Substitutions in a nanobody designed against ribosomal protein uS17

Target, small ribosomal subunit protein uS17: MSVRDIGIDVTKPAGTCSDAKCPFHGTLPVRGRVFKGEVISSLAAKSATVRWEFAQFVTKYERYARRNTKVVAYSPSCIGAKKGDIVRVAECRPLSKTKRFVVIEKVTAGEKK

Starting nanobody: QVQLQESGGGLVQPGGSLRLSCAASGDNIRLNNVGWYRQAPGHQRELVAVKMSYGKAYYTESVKGRFTISRDNARKMVYLQMNSLKPEDTAVYYCNADIIIYYDDDYDIYEYWGQGTQVTVSS

Computed backbone of the complex, before any changes:
Amino acid sequence: MSVRDIGIDVTKPAGTCSDAKCPFHGTLPVRGRVFKGEVISSLAAKSATVRWEFAQFVTKYERYARRNTKVVAYSPSCIGAKKGDIVRVAECRPLSKTKRFVVIEKVTAGEKK
Amino acid sequence: QVQLQESGGGLVQPGGSLRLSCAASGDNIRLNNVGWYRQAPGHQRELVAVKMSYGKAYYTESVKGRFTISRDNARKMVYLQMNSLKPEDTAVYYCNADIIIYYDDDYDIYEYWGQGTQVTVSS
Repeated sequence: MSVRDIGIDVTKPAGTCSDAKCPFHGTLPVRGRVFKGEVISSLAAKSATVRWEFAQFVTKYERYARRNTKVVAYSPSCIGAKKGDIVRVAECRPLSKTKRFVVIEKVTAGEKK
Repeated sequence: QVQLQESGGGLVQPGGSLRLSCAASGDNIRLNNVGWYRQAPGHQRELVAVKMSYGKAYYTESVKGRFTISRDNARKMVYLQMNSLKPEDTAVYYCNADIIIYYDDDYDIYEYWGQGTQVTVSS
């Protein structure tokens, strides 16, 4: 099964799937922001909640504060993202009210200190 | 405007060591998640190491115990200490980072890649 070129340098998934919303085996285009995050939930079918943390400058206090942001991403079965995995997510067209990202790569499985 | 630039690659004998550096440049930026990837001719780019903003580091199995990713947030530097190098480690090494760009009351996050630095371990 051929894997689509999604226009982003990624490690292509080893598995296959027939999902139309898969950016590699289906037709979902990806564009916009790409970033890495940790999967904190994968209970819903073909969905993963991905968390990332960043520093935001707070003008009122003239210092940086840590922020925690969560996005809901479509999770293709061929990648198989699970809780604890580090993944790259890419922006895509809205798939639902809250789902505007898709997992494009499993960077590493599980956690390490 | 924002750039990542690797340095420290070169030719080394098996068993030797190298330290790769990656400098981020740009106004009003901060490093978030950082990492190193590598690509040998004819192969896909593969993860070497990633260090998340909250401090956890992850390594591909073939480099565990030999390579160490580290960072200096104030200087916007990412490092890869490579010990006990093997011919199989020969590749172009790419710095990768999620970089936060700050504006007045707002921010953006983008993924950046360096241009790569060659590491060659002679057999």

The site centered on the target's strands around Val34 to Gly37 and Trp52 to Ala55, flanked by Arg33, Arg88 and Val107. Residues were numbered sequentially along each chain, without antibody conventions. All structures and binding outcomes here came from computation rather than experiment. Each variant was built on, and compared with, the best nanobody so far, called the working design.

With tyrosine 102 to glutamate and isoleucine 109 to valine, both in CDR3, binding probably improved. Glu102 gave up the tyrosine's hydrogen bond to the target's Ala55 backbone. Val109, however, kept the contact with target Trp52, added Arg33 and Phe35, and formed a backbone hydrogen bond with Val34. The shorter side chain may have let the loop settle closer. Both substitutions were carried forward.

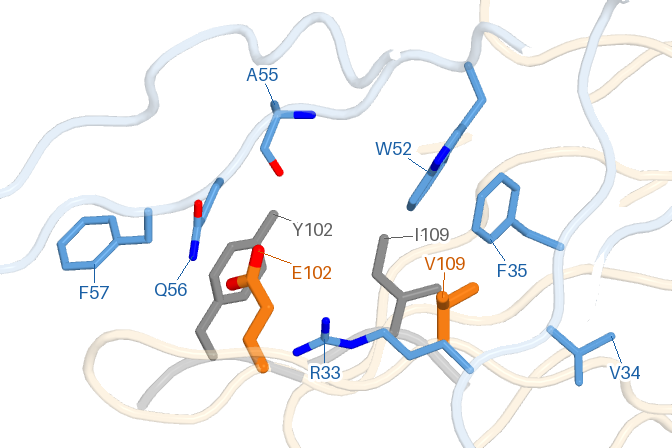
Isoleucine 109 to valine and tyrosine 102 to glutamate near target Phe35, Trp52 and Ala55, with old side chains gray, new ones orange and target residues blue. Throughout, dashed lines are the polar contacts of just the one model drawn; some don't hold up in repeat predictions, and the text doesn't count them.

Predicted affinity for the variant with aspartate 98 to tryptophan and aspartate 106 to glutamine went down sharply. No reliable complex emerged. In CDR3, Asp98 had touched target Phe35 and held Lys36 by a salt bridge and a backbone hydrogen bond, while Asp106 had paired with target Arg33. Neither replacement could supply a negative charge.

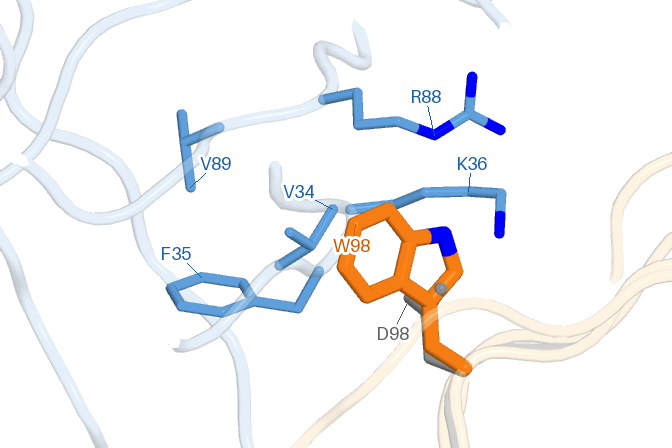
Aspartate 98 to tryptophan, overlaid on the earlier pose, near target Phe35 and Lys36.

The variant with asparagine 32 to tryptophan and methionine 52 to tryptophan was predicted to perform far worse than the working design. Its placement was uncertain. Asn32 in CDR1 had bonded to the target's Glu53 backbone, and Met52 in CDR2 had rested against target Lys36, Gly37 and Ile86. The large, rigid rings may have been too bulky there.

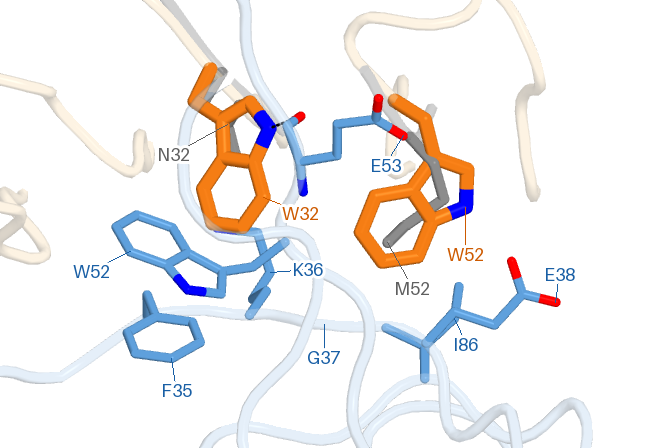
Asparagine 32 and methionine 52 to tryptophan, near target Gly37, Trp52 and Glu53.

Asparagine 32 to threonine with valine 109 to leucine pushed predicted binding downward. Thr32 lost the hydrogen bond to target Glu53 and only grazed Phe54. Leu109 still met target Phe35 and Trp52, but lacked the Arg33 contact and the backbone bond to Val34. Lost backbone pairing was a plausible cause.

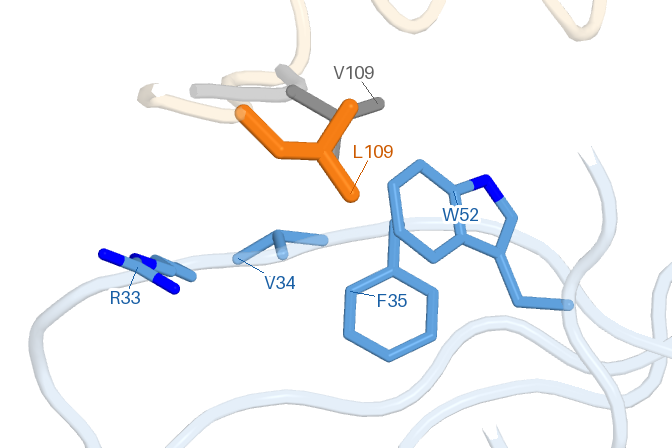
Valine 109 to leucine, near target Val34, Phe35 and Trp52.

For the variant with serine 53 to leucine and aspartate 106 to phenylalanine, binding probably improved. In CDR2, Leu53 traded a hydrogen bond to the target's Glu53 backbone for nonpolar contact with Phe54, a natural partner for leucine. Phe106 lost the salt bridge to target Arg33 and found no stable replacement. Framework residues Gln44 and Arg45 bonded to target Lys12 and Thr11, respectively. Both substitutions entered the working design, their separate contributions unresolved.

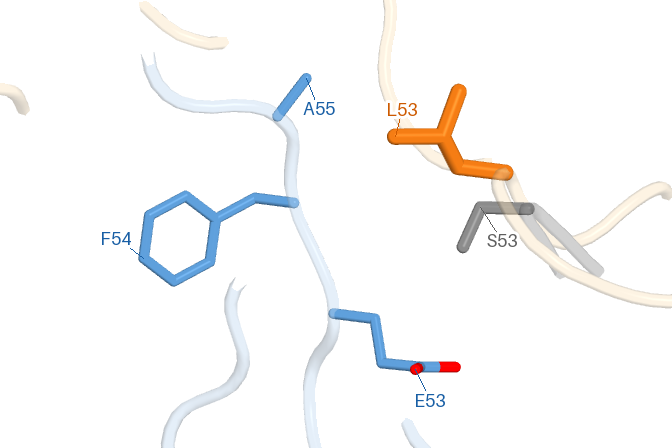
Serine 53 to leucine, near target Glu53 and Phe54.

Predicted affinity fell with asparagine 96 to tryptophan and tyrosine 107 to phenylalanine, both in CDR3. Trp96 lay against target Lys36, Arg88 and Val107 but lost the asparagine's hydrogen bond to Lys36. Phe107 preserved the contacts with target Trp52 and Phe54. Added bulk apparently did not make up for the polar bond.

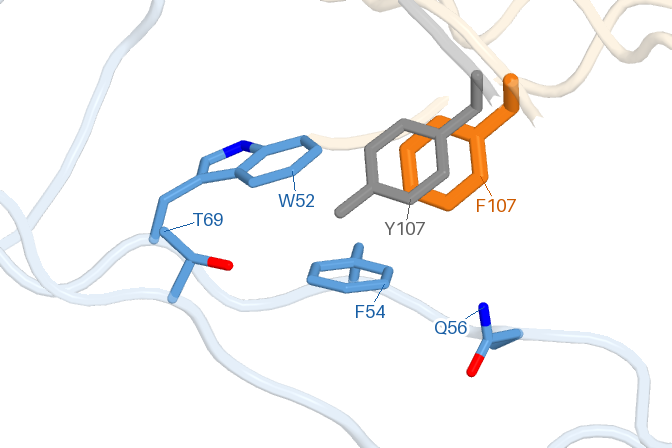
Tyrosine 107 to phenylalanine, near target Trp52 and Phe54.

The variant with valine 50 to proline and glutamate 111 to leucine fared far worse than the working design in the prediction. It had no dependable docking position. Val50 in CDR2 had touched target Lys36 and Val107, while Glu111 in CDR3 had paired with the target's Val34 backbone and formed a salt bridge with Arg88. Proline may have distorted the binder's strand, and leucine removed the charge.

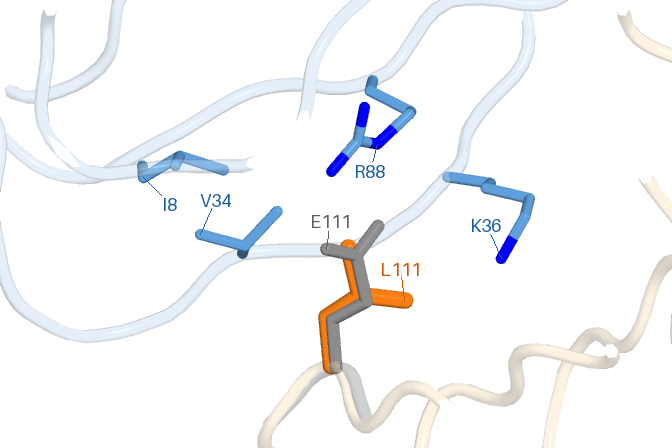
Glutamate 111 to leucine, overlaid on the earlier pose, near target Val34 and Arg88.

Arginine 30 to isoleucine with asparagine 32 to serine, both in CDR1, lowered modelled binding. Arg30 had bonded to the target's Ala55 backbone and leaned on Tyr64, whereas the shorter, nonpolar Ile30 only brushed Ala55. Ser32 retained the bond to target Glu53 but no longer reached Trp52.

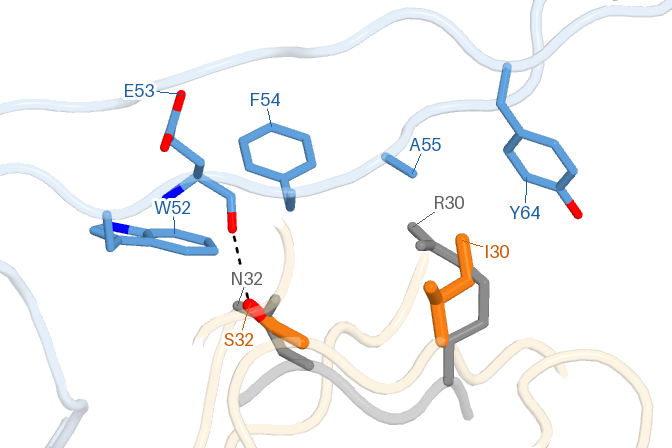
Arginine 30 to isoleucine and asparagine 32 to serine, near target Trp52, Ala55 and Tyr64.

With asparagine 32 to arginine and valine 109 to histidine, binding probably deteriorated greatly. The complex could not be modelled with confidence. Both original residues had rested on target Trp52, and Val109 also on Phe35. Larger, polar replacements may have fitted this aromatic patch poorly.

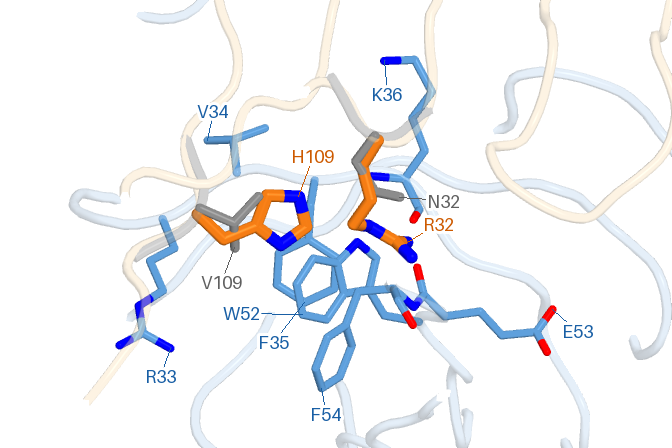
Asparagine 32 to arginine and valine 109 to histidine, overlaid on the earlier pose, near target Phe35 and Trp52.

Predicted affinity for aspartate 98 to histidine with tyrosine 107 to alanine dropped steeply. No trustworthy arrangement was found. Histidine lacked the carboxylate that had engaged target Lys36, and alanine was presumably too short to cover target Trp52 and Phe54 as the tyrosine had.

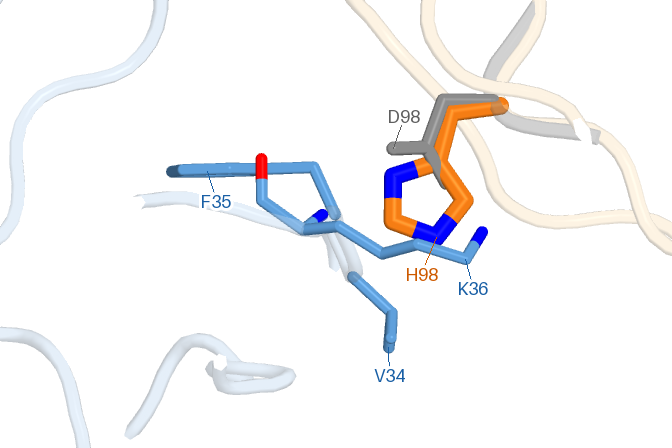
Aspartate 98 to histidine, overlaid on the earlier pose, near target Phe35 and Lys36.

The variant with tyrosine 54 to valine and aspartate 98 to leucine was computed to perform far below the working design. Its binding mode remained unresolved. Tyr54 in CDR2 had spanned target Glu53, Phe54 and Arg66, a reach that valine probably lacked. Leucine resembled aspartate in shape, but its side chain could not hydrogen-bond to target Lys36.

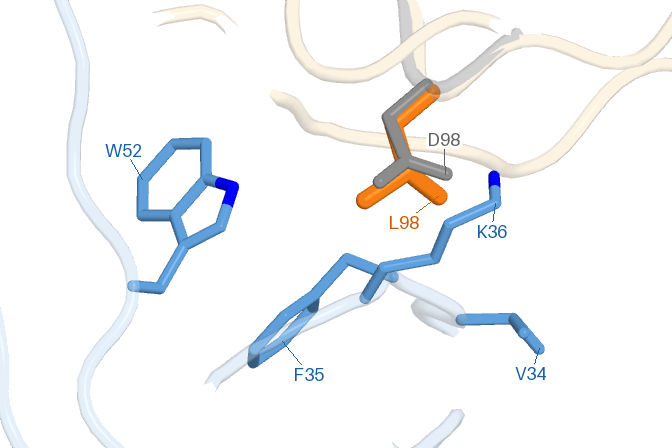
Aspartate 98 to leucine, overlaid on the earlier pose, near target Phe35 and Lys36.

Tyrosine 58 to glutamine with tyrosine 107 to glutamine pushed predicted binding upward. Gln58 in CDR2 gave up contact with target Ile86 but added a hydrogen bond to Thr108, whose polar character suited an amide. Gln107 kept target Phe54 and released Trp52, which gained a hydrogen bond from the binder's Asn32. Either could have driven the gain, and both were carried forward.

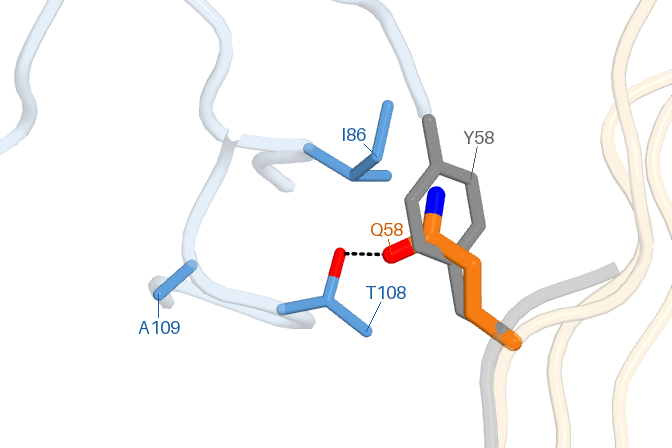
Tyrosine 58 to glutamine, near target Ile86 and Thr108.

For asparagine 33 to aspartate with tyrosine 54 to serine, binding probably weakened severely. The nanobody could not be placed reliably. Asn33 in CDR1 had hydrogen-bonded to the target's Lys36 backbone, perhaps as a donor, a role aspartate could not fill. Serine removed the ring that had covered target Phe54 and Arg66.

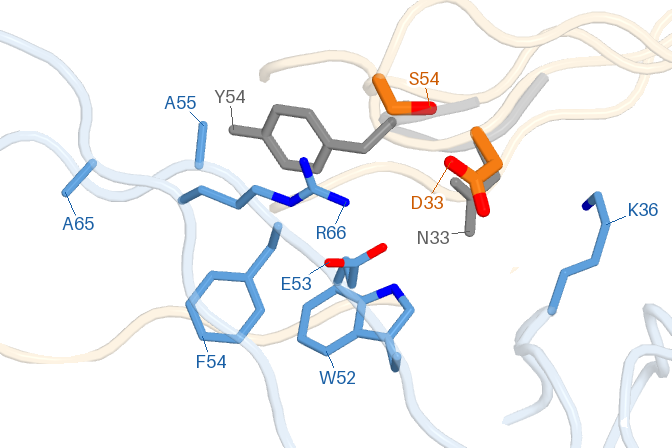
Asparagine 33 to aspartate and tyrosine 54 to serine, overlaid on the earlier pose, near target Lys36, Phe54 and Arg66.

Predicted affinity with asparagine 32 to tyrosine and tyrosine 110 to phenylalanine went far down. Tyr32 touched target Trp52, Glu53 and Phe54 and kept the Glu53 backbone bond, but lost the hydrogen bond to Trp52. The binder's Ile100 also left that tryptophan, while Phe110 in CDR3 still met target Arg33. These modest changes did not fully explain so large a drop.

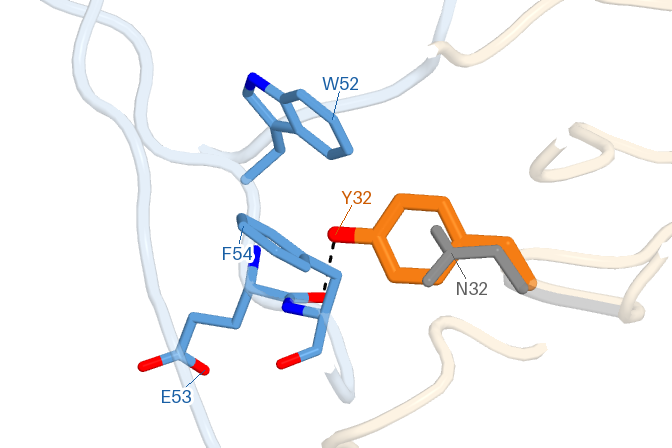
Asparagine 32 to tyrosine, near target Trp52, Glu53 and Phe54.

The variant with tyrosine 54 to asparagine and aspartate 108 to arginine was expected to bind much more weakly than the working design. Asn54 only skimmed target Arg51 and Glu53, abandoning Phe54 and Arg66. In CDR3, Asp108 had formed a salt bridge with target Arg33, and Arg108 instead placed a positive charge beside it, presumably causing repulsion.

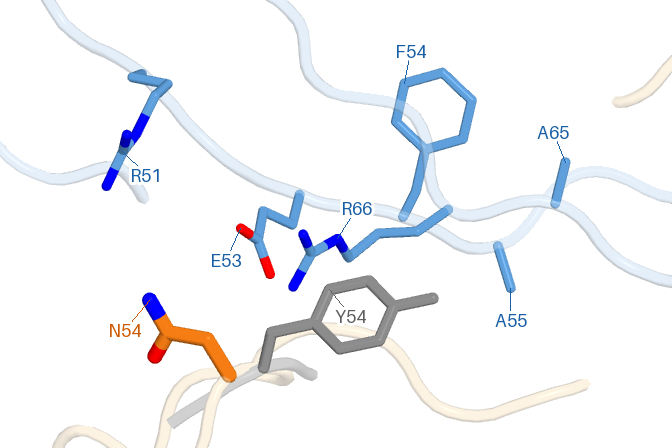
Tyrosine 54 to asparagine, near target Glu53, Phe54 and Arg66.

Asparagine 33 to arginine with tyrosine 110 to isoleucine drove predicted binding sharply downward. No credible complex was obtained. Arginine put a long, positive side chain where a small amide had bonded to the backbone of target Lys36, and isoleucine removed the ring that had lain against target Arg33.

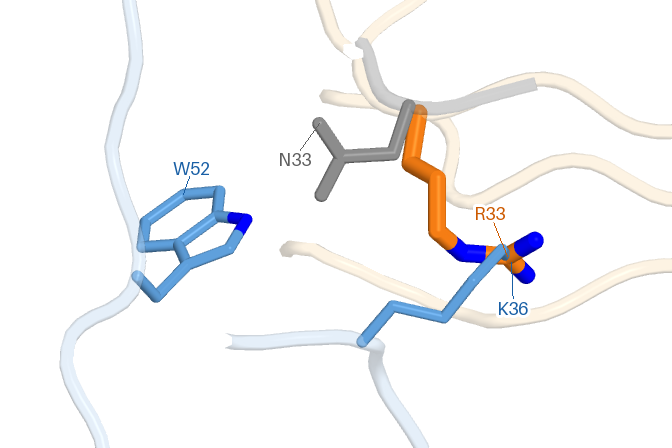
Asparagine 33 to arginine, overlaid on the earlier pose, near target Lys36 and Trp52.

With arginine 30 to glutamate and valine 109 to isoleucine, binding probably deteriorated markedly. The docking was again uncertain. Glutamate could not donate a side-chain hydrogen bond to the target's Ala55 backbone, and isoleucine added bulk against target Phe35 and Trp52. The starting design had accommodated Ile109, which suggested that the charge reversal mattered more.

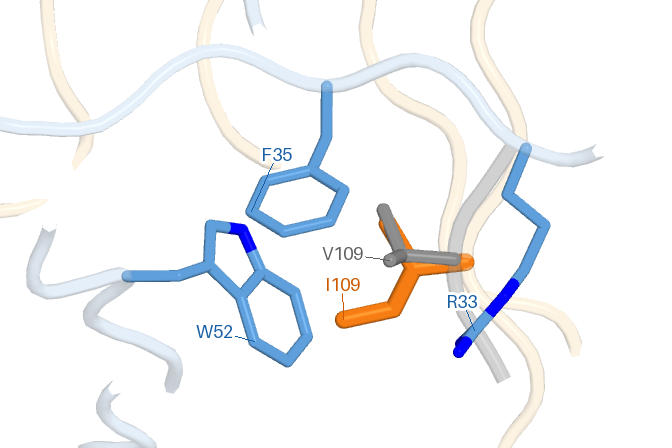
Valine 109 to isoleucine, overlaid on the earlier pose, near target Phe35 and Trp52.

Predicted affinity for aspartate 98 to glutamate with tyrosine 110 to phenylalanine stayed about the same. Glu98 kept the contact with target Phe35 and the bond to the Lys36 backbone, exchanging the salt bridge for a hydrogen bond to Trp52. Phe110 had no lasting target contact. Its tolerance here pointed to Tyr32 as the likelier cause of the earlier drop involving Phe110. The working design was retained.

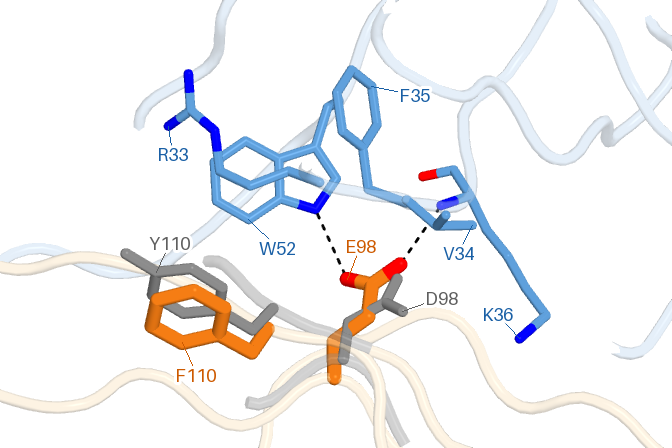
Aspartate 98 to glutamate and tyrosine 110 to phenylalanine, near target Arg33, Lys36 and Trp52.

The best design overall carried Leu53, Gln58, Glu102, Phe106, Gln107 and Val109. It was predicted to bind far better than the starting nanobody, with moderate confidence in the modelled interface.

Final nanobody: QVQLQESGGGLVQPGGSLRLSCAASGDNIRLNNVGWYRQAPGHQRELVAVKMLYGKAQYTESVKGRFTISRDNARKMVYLQMNSLKPEDTAVYYCNADIIIEYDDFQDVYEYWGQGTQVTVSS

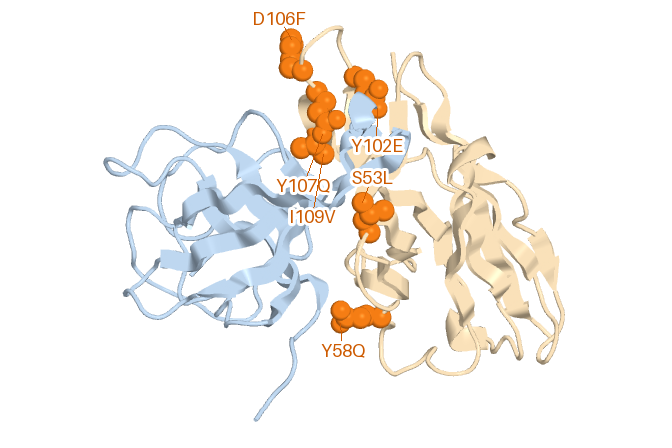
The final complex, with the target pale blue, the binder pale orange and side chains that differ from the start as orange spheres.

The predictions favored a binder that hydrogen-bonded to the target's exposed strand backbone through Arg30, Asn32, Asn33 and a carboxylate at position 98, with Asn96 also engaging target Lys36. Acidic side chains at binder positions 108 and 111 complemented target Arg33 and Arg88, whereas the one at 106 was dispensable. The target's aromatic patch of Phe35, Trp52 and Phe54 suited a compact valine at 109, leucine at 53 and tyrosine at 54. Val50 and Met52 supplied further nonpolar contact, and glutamine served at 58 and 107.

The predictions disfavored replacing the binder's Asn32 or Asn33, removing the acid at 98, shrinking Tyr54, enlarging Val109 and placing positive charge beside target Arg33. Every variant that introduced tryptophan also fared worse. Because substitutions always came in pairs, these preferences for individual positions remained inferences.